# Side-chain swaps in a nanobody against a DUF3572 family protein

The nanobody covered a mostly helical surface of its target, a DUF3572 family protein. This surface combined aspartates, arginines and hydrophobic patches with a tryptophan near the C-terminus. All structures and binding outcomes described here were computed rather than measured.

Target sequence: MRHEDAHVLAIRTLGWMASQEGLLDGFLSVSGASAEDLRTQADDPDFLTGVLDYLLMEDRWVLECAAELGVQPETIMGARTVLGRGDLRHWT

Starting nanobody: QLQLVESGGGLVQAGGSLRLSCTASGSVKRMGWFRQGPGKEREFVAVIDWYDGSTYYVDSVKGRFTISRDNAKNTLYLQMNSLKSEDTAVYYCAAKRLFSFKTKYWGKGTRVTVSS

Co-folded model of the target and the binder:
């Protein structure tokens, strides 16, 4: 999986979470992110790893999201790995 | 608030080894080590992704330093081998909380002195 594919999948995951009752609000609560951050930070890989980490807390969410997006659950986990590795080089 | 407590610093002769530890008080997605030598700016040393354990190192420590984690103890390590006088610094633990993207938390630092 390329970094660009992982980035796009993470954005699609965020979109799916926004369509679900209570999921996005739960993420904002635990992350400290604001509604403004959703609008301004959606392309930030560091923000997107936070989104994926939240989804990955619940197997049911991963399965439902994967089904809706037409991907395997392992593809979502793979996106988290790829984005996390790319982000390490910007750790400053 | 996330608290980071470092330990393991000390005085060691060149060519020697030390292991640094840092325990986090809560869930993290990424942890790493930075250092600040006398009269220098703080510089990156190594980082580990808490999800899959992937690592990245500054070139000057590759092959000598190993970053690792123990998930059960919520603890970060830095094994420092073949130490040089240039490695003399205060070493800082840094972390980002699980789900967070804004705030990087810092420990108070642990001093490492490498005598020639």
């Amino acid at each position: 999986m390329r970094h660009e594919d992982a980035h796009v999948l993470a954005i699609r995951t965020l979109g799916w979470m926004a369509s679900q009752e209570g999921l996005l609000d739960g993420f904002l609560s635990v992350s400290g992110a604001s509604a403004e951050d959703l609008r301004t930070q959606a392309d930030d890989p560091d923000f997107l790893t936070g989104v994926l980490d939240y989804l990955l807390m619940e197997d049911r969410w991963v399965l439902e999201c994967a089904a809706e997006l037409g991907v395997q659950p392992e593809t979502i986990m793979g996106a988290r790995t790829v984005l996390g590795r790319g982000d390490l080089r910007h750790w400053t | 608030q996330l608290q980071l407590v470092e330990s393991g610093g000390g005085l060691v002769q060149a060519g020697g080894s030390l292991r640094l530890s840092c325990t986090a008080s809560g869930s993290v997605k990424r942890m790493g080590w930075f250092r600040q030598g006398p009269g220098k700016e703080r510089e990156f040393v190594a980082v580990i992704d808490w999800y899959d354990g992937s690592t990245y190192y500054v070139d000057s420590v590759k092959g000598r330093f190993t970053i690792s984690r123990d998930n059960a103890k919520n603890t970060l390590y830095l094994q420092m081998n073949s130490l040089k006088s240039e490695d003399t610094a205060v070493y800082y633990c840094a972390a980002k909380r699980l789900f967070s993207f804004k705030t990087k938390y810092w420990g108070k630092g642990t001093r490492v002195t490498v005598s020639s």

Numbering is sequential along each chain and follows no antibody scheme. Target residues are labelled as such, and all others belong to the binder. Each design was built on, and compared with, the incumbent, the best design up to that point.

## R97E+S100G

With R97E+S100G present, the binder's predicted hold tightened, and both swaps were kept. Position 97 had no stable contact before or after. G100 still grazed target D46 but no longer reached target S31, while K29 lost its salt bridge to target D46. These contacts did not explain the gain, and neither swap was tested alone.

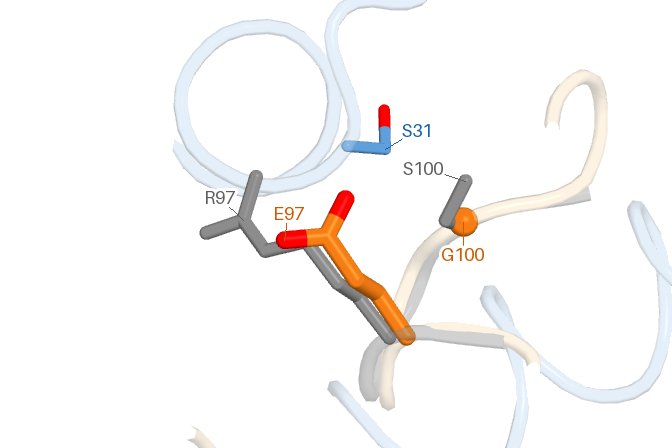
R97E+S100G near target S31, with old side chains in gray, new ones in orange and target residues in blue. In every panel, a dashed line is a polar contact in that particular model; only those that persist from model to model count as bonds in the text.

## Y51R+T55I

The effect of Y51R+T55I was to reduce predicted engagement. R51 preserved the tyrosine's packing against target L56 and R80 and added a salt bridge to target D53, but placed its positive charge beside target R80. Repulsion may have outweighed the new bridge, although a cost at position 55, which brushed target L88 in both forms, could not be excluded.

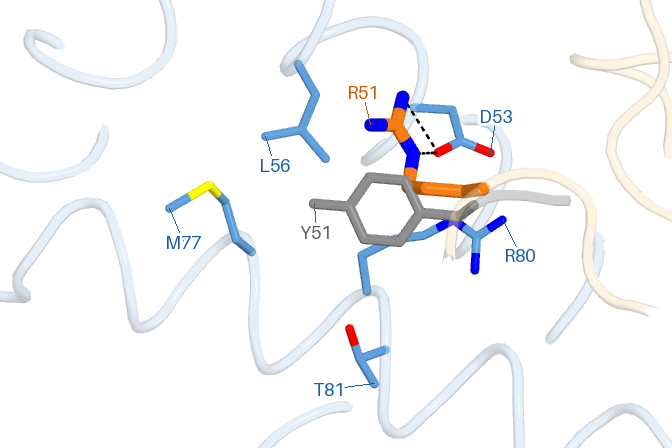
Y51R among target D53, L56 and R80.

## Y51F

In short, Y51F likely left modelled binding unchanged, and the incumbent stayed. Both rings lay against target L56 and R80, suggesting that the tyrosine hydroxyl contributed little.

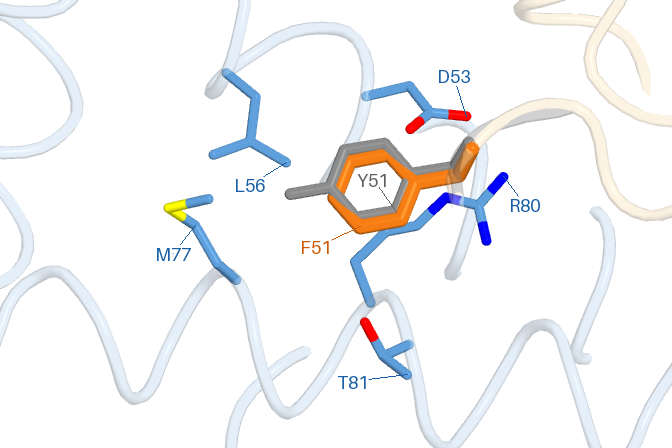
Y51F beside target L56 and R80.

## R30A

Predicted affinity improved with R30A, giving a new incumbent. The arginine had formed salt bridges with target D46 and D87 and packed against target D87, L88 and W91, whereas alanine retained only the tryptophan contact. However, K29 regained its bridge to target D46, K96 gained one to target D87, and Y56 reached target T92, while K102 lost its bridge to target D37. The arginine may have crowded the lysines and competed for their acidic partners.

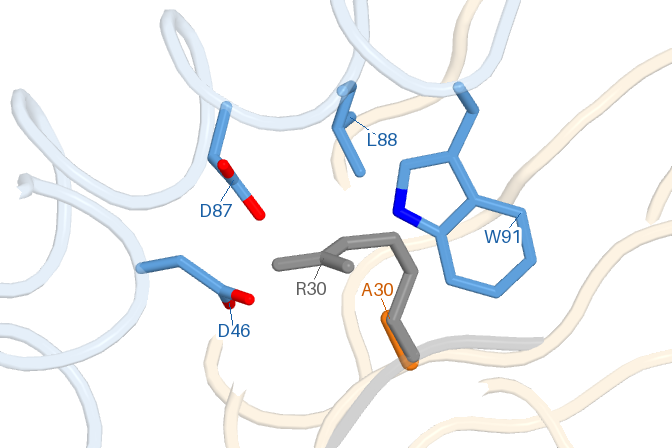
R30A with target D46, D87, L88 and W91.

## K104H

Carrying K104H, the nanobody was predicted to bind worse than the incumbent. Both side chains rested on target W91, so the contacts offered no clear reason.

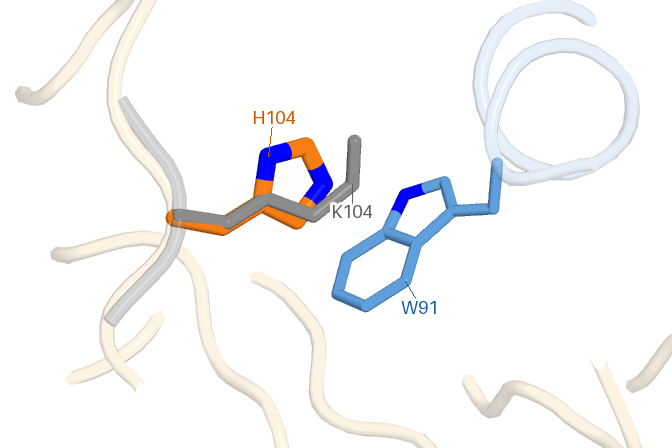
K104H next to target W91.

## A94V

With A94V in place, the computed grip stayed about the same, and the swap was not kept. Valine packed against target W91, which alanine had only skimmed, but the added hydrophobic contact brought no evident benefit.

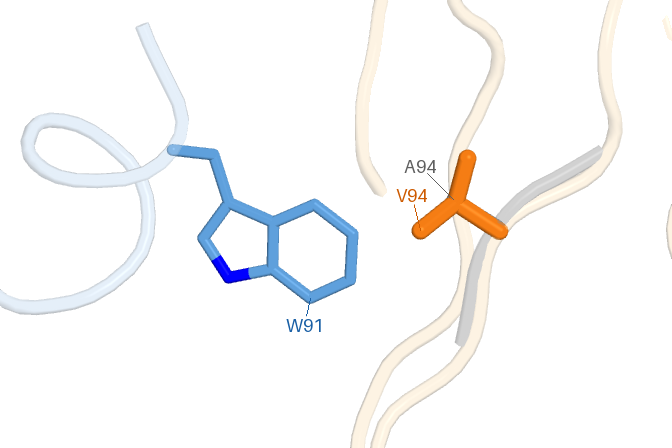
A94V beside target W91.

## A30R+G100D

Modelled engagement fell sharply with A30R+G100D. Arginine recovered its salt bridges to target D46 and D87, but K96 lost its bridge to target D87 and Y56 parted from target T92. D100 grazed target S31 instead of target D46. Undoing R30A probably accounted for part of the loss, and a new carboxylate near an acidic surface may have added to it.

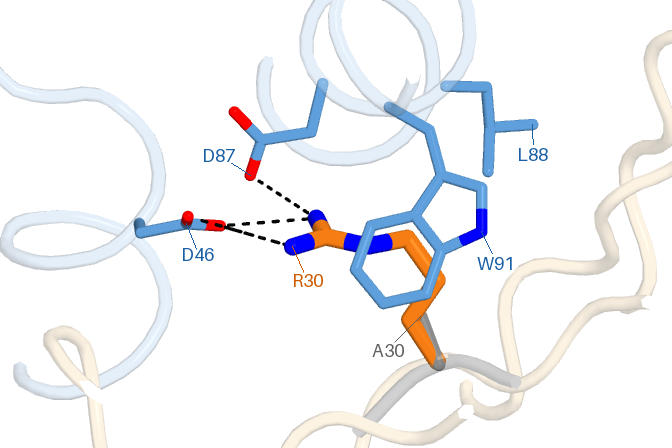
A30R among target D46, D87, L88 and W91.

## D52H+K96H

Put briefly, D52H+K96H made predicted binding far worse. D52 had paired with target R85, and K96 with target D46 and D87. The new complex could not be placed reliably, leaving its contacts unknown. Histidine, mostly neutral, would be a poor substitute in either salt bridge, but the two effects could not be separated.

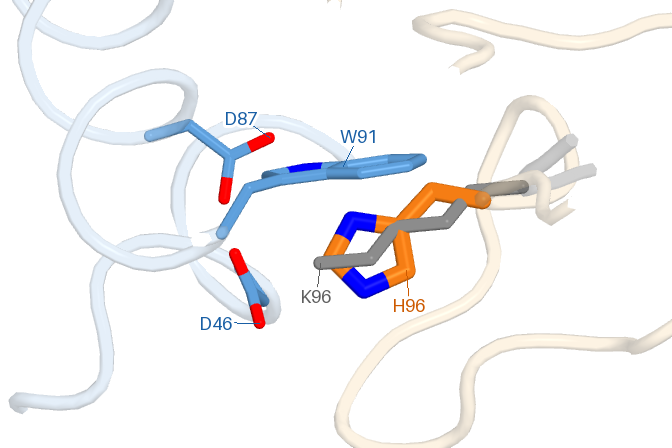
K96H with target D46, D87 and W91.

## K96E

Expected affinity was severely compromised by K96E. Lysine had bridged target D46 and D87, whereas glutamate hydrogen-bonded to and packed against target H90 and W91. K29 also lost its bonds to target D46 and T49. Reversing the charge beside two aspartates probably disrupted this polar network.

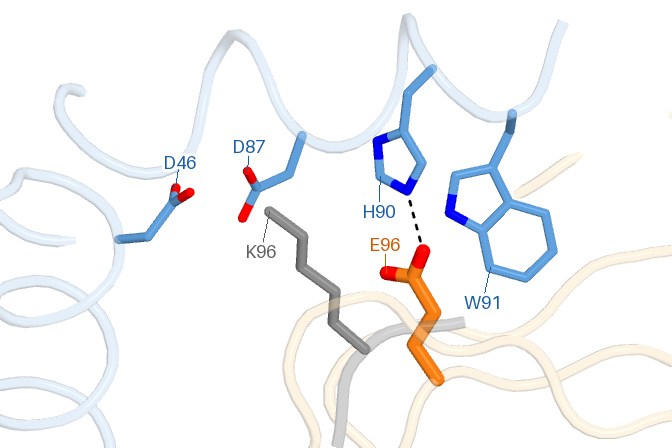
K96E with target D46, D87, H90 and W91.

## A30L

Bearing A30L, the nanobody was expected to bind less well than the incumbent. Leucine, like alanine, contacted target W91. K102 regained its salt bridge to target D37, but the bridge from K96 to target D87 disappeared, as it had with arginine. This suggested that bulk at position 30 was unfavorable even without charge.

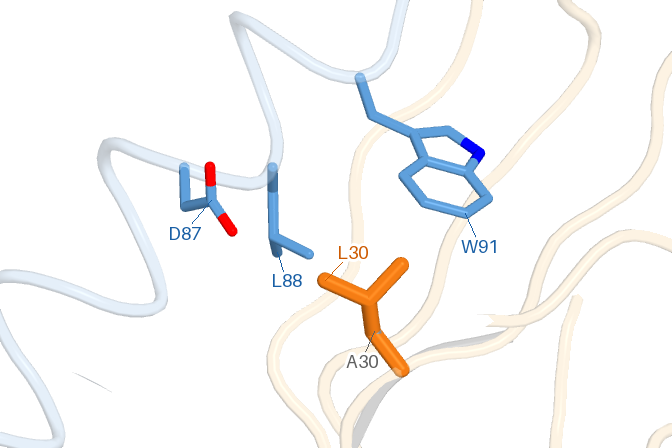
A30L near target D87, L88 and W91.

## G32Q+Y56A

Once G32Q+Y56A was introduced, the predicted hold loosened greatly. Y56 had lain across target L88, R89 and T92, while alanine made no lasting contact. Q32 pressed against target W91, which glycine had hardly reached, and both F34 and F44 lost contact with that tryptophan. Removal of the ring, crowding by glutamine, or both could have been responsible.

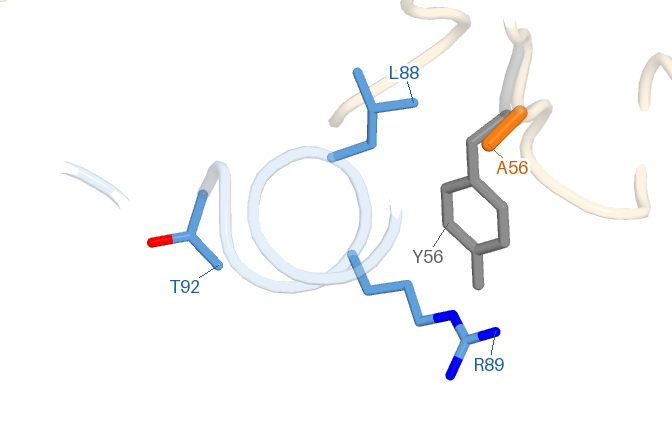
Y56A with target L88, R89 and T92.

## D49Y

D49Y strongly reduced computed engagement. Aspartate had formed a salt bridge with target R80 and packed against target L88, and tyrosine exchanged these for a hydrogen bond to target W91. V47 also left target L88, and K29 lost its bridge to target D46. A short acidic side chain appeared to suit this site better than a large ring.

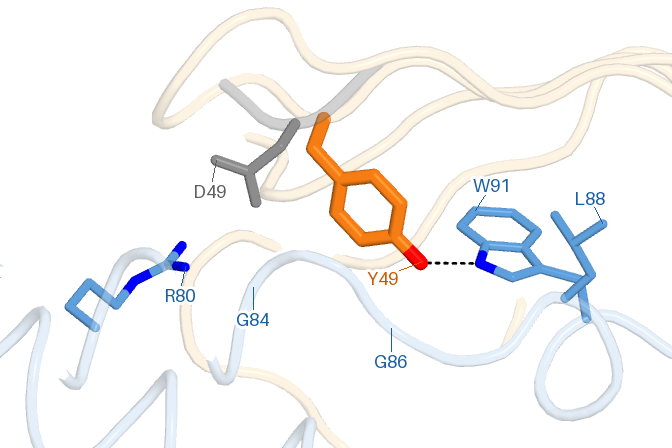
D49Y among target R80, L88 and W91.

## F101L

The short version for F101L was likely weaker binding, as modelled. Phenylalanine had spanned target A33, D37, Q41, D46 and F47, but leucine reached only target F47. New contacts from K102 to target D44 and D46 apparently did not compensate for the missing ring.

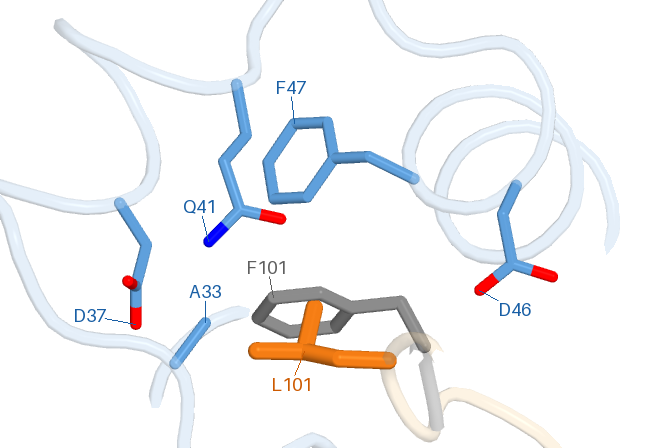
F101L with target A33, D37, Q41, D46 and F47.

## L98H

Predicted affinity was heavily compromised by L98H. Leucine had rested against target D53, and the histidine design yielded no trustworthy binding geometry. A nonpolar side chain may be preferred here despite the acidic neighbor, though the mechanism remained unclear.

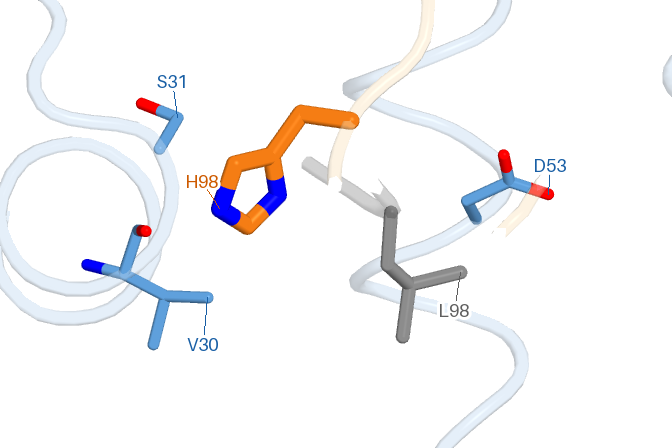
L98H near target V30, S31 and D53.

## M31T

Carrying M31T, the nanobody was predicted to bind far worse than the incumbent. Methionine had only grazed target W91, yet with threonine the binder shifted on the target. T31 met target L88, and K29 lost its bonds to target D46 and T49. Methionine may have supported the binding loop from within the nanobody.

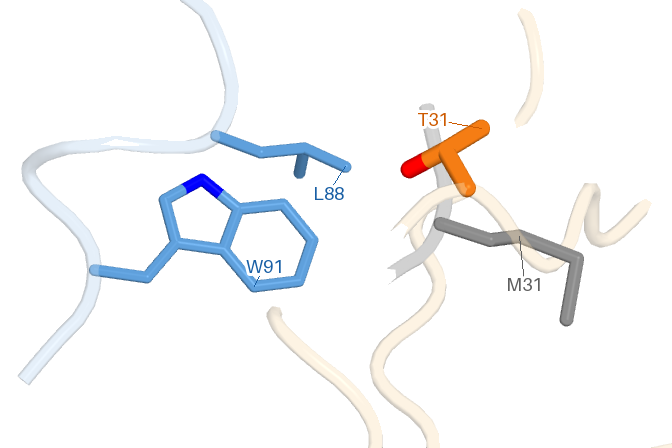
M31T beside target L88 and W91.

## K29R

With K29R present, the modelled hold tightened, and this design became the incumbent. Arginine kept the salt bridge to target D46 and the hydrogen bond to its backbone, and added a bridge to target D87. The hydrogen bond to target T49 gave way to packing, and F101 lost contact with target A33. The broad guanidinium group probably helped by engaging both aspartates at once.

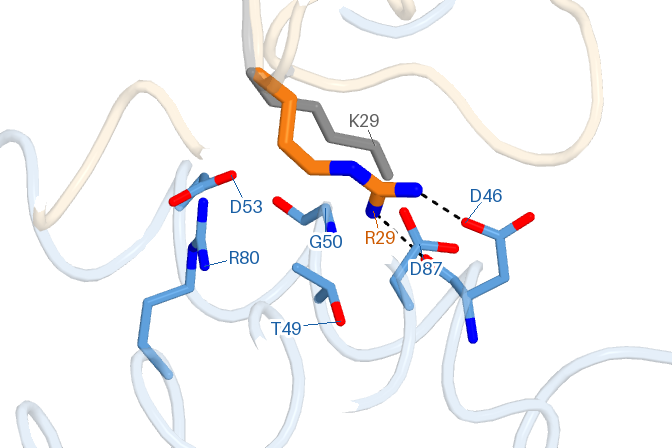
K29R with target D46, T49 and D87.

## K102P

The effect of K102P was lower predicted engagement. Lysine had hydrogen-bonded to target Q41 and, through its own backbone, to target D46. Proline, which has no backbone NH to donate, merely packed against target D46. R29 also lost its bridge to target D87, and F101 its contact with target D46, so the missing hydrogen bonds may have unsettled the surrounding interface.

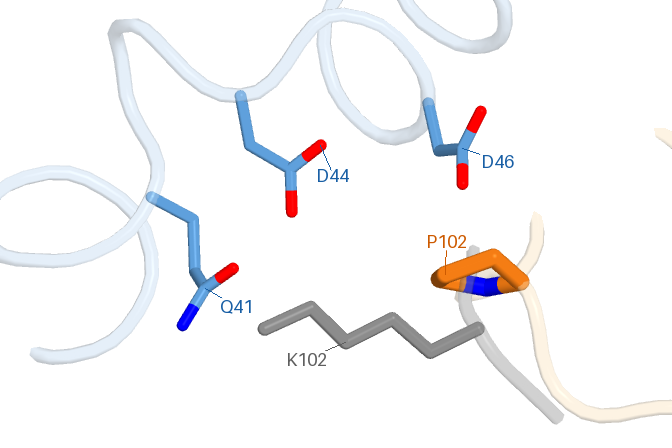
K102P near target Q41, D44 and D46.

## K29R+R30A+R97E+S100G

The best design overall carried K29R+R30A+R97E+S100G. It was predicted to bind far better than the starting nanobody, and its interface was modelled with confidence.

Final nanobody: QLQLVESGGGLVQAGGSLRLSCTASGSVRAMGWFRQGPGKEREFVAVIDWYDGSTYYVDSVKGRFTISRDNAKNTLYLQMNSLKSEDTAVYYCAAKELFGFKTKYWGKGTRVTVSS

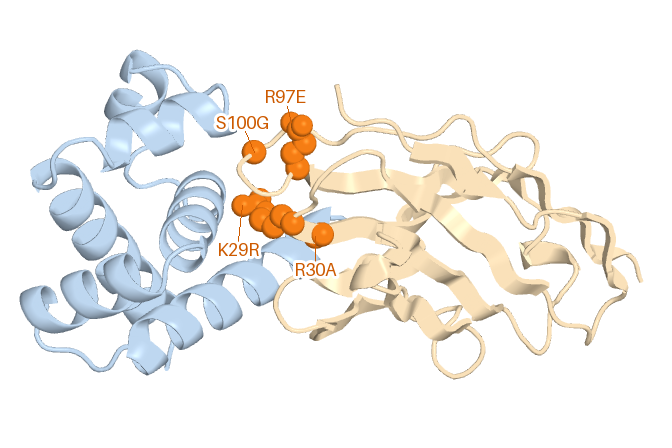
The whole final complex, with the target in pale blue, the binder in pale orange and the side chains that differ from the start as orange spheres.

## What the predictions favored

The predictions favored positive side chains that each reached both target D46 and D87, supplied by R29 and K96, with a small residue at position 30. Opposite target R80 and R85, the best design kept the acidic D49 and D52. It also carried E97 and G100, which helped as a pair for reasons the contacts did not reveal.

Hydrophobic and aromatic groups carried much of the remaining interface. F34, F44, V47 and Y56 covered the target's C-terminal stretch around L88 and W91, while F99 lay on the patch around target Y54 and M57. Position 101 favored phenylalanine over leucine, and position 51 accepted either tyrosine or phenylalanine. M31, L98, K102 and K104 each fared better than the one replacement tried.

The predictions disfavored bulk at position 30, negative charge at 96, a large ring at 49 and proline at 102. Extra contacts at a swapped residue were a poor guide to predicted binding, especially when they came at the expense of the network around target D46 and D87.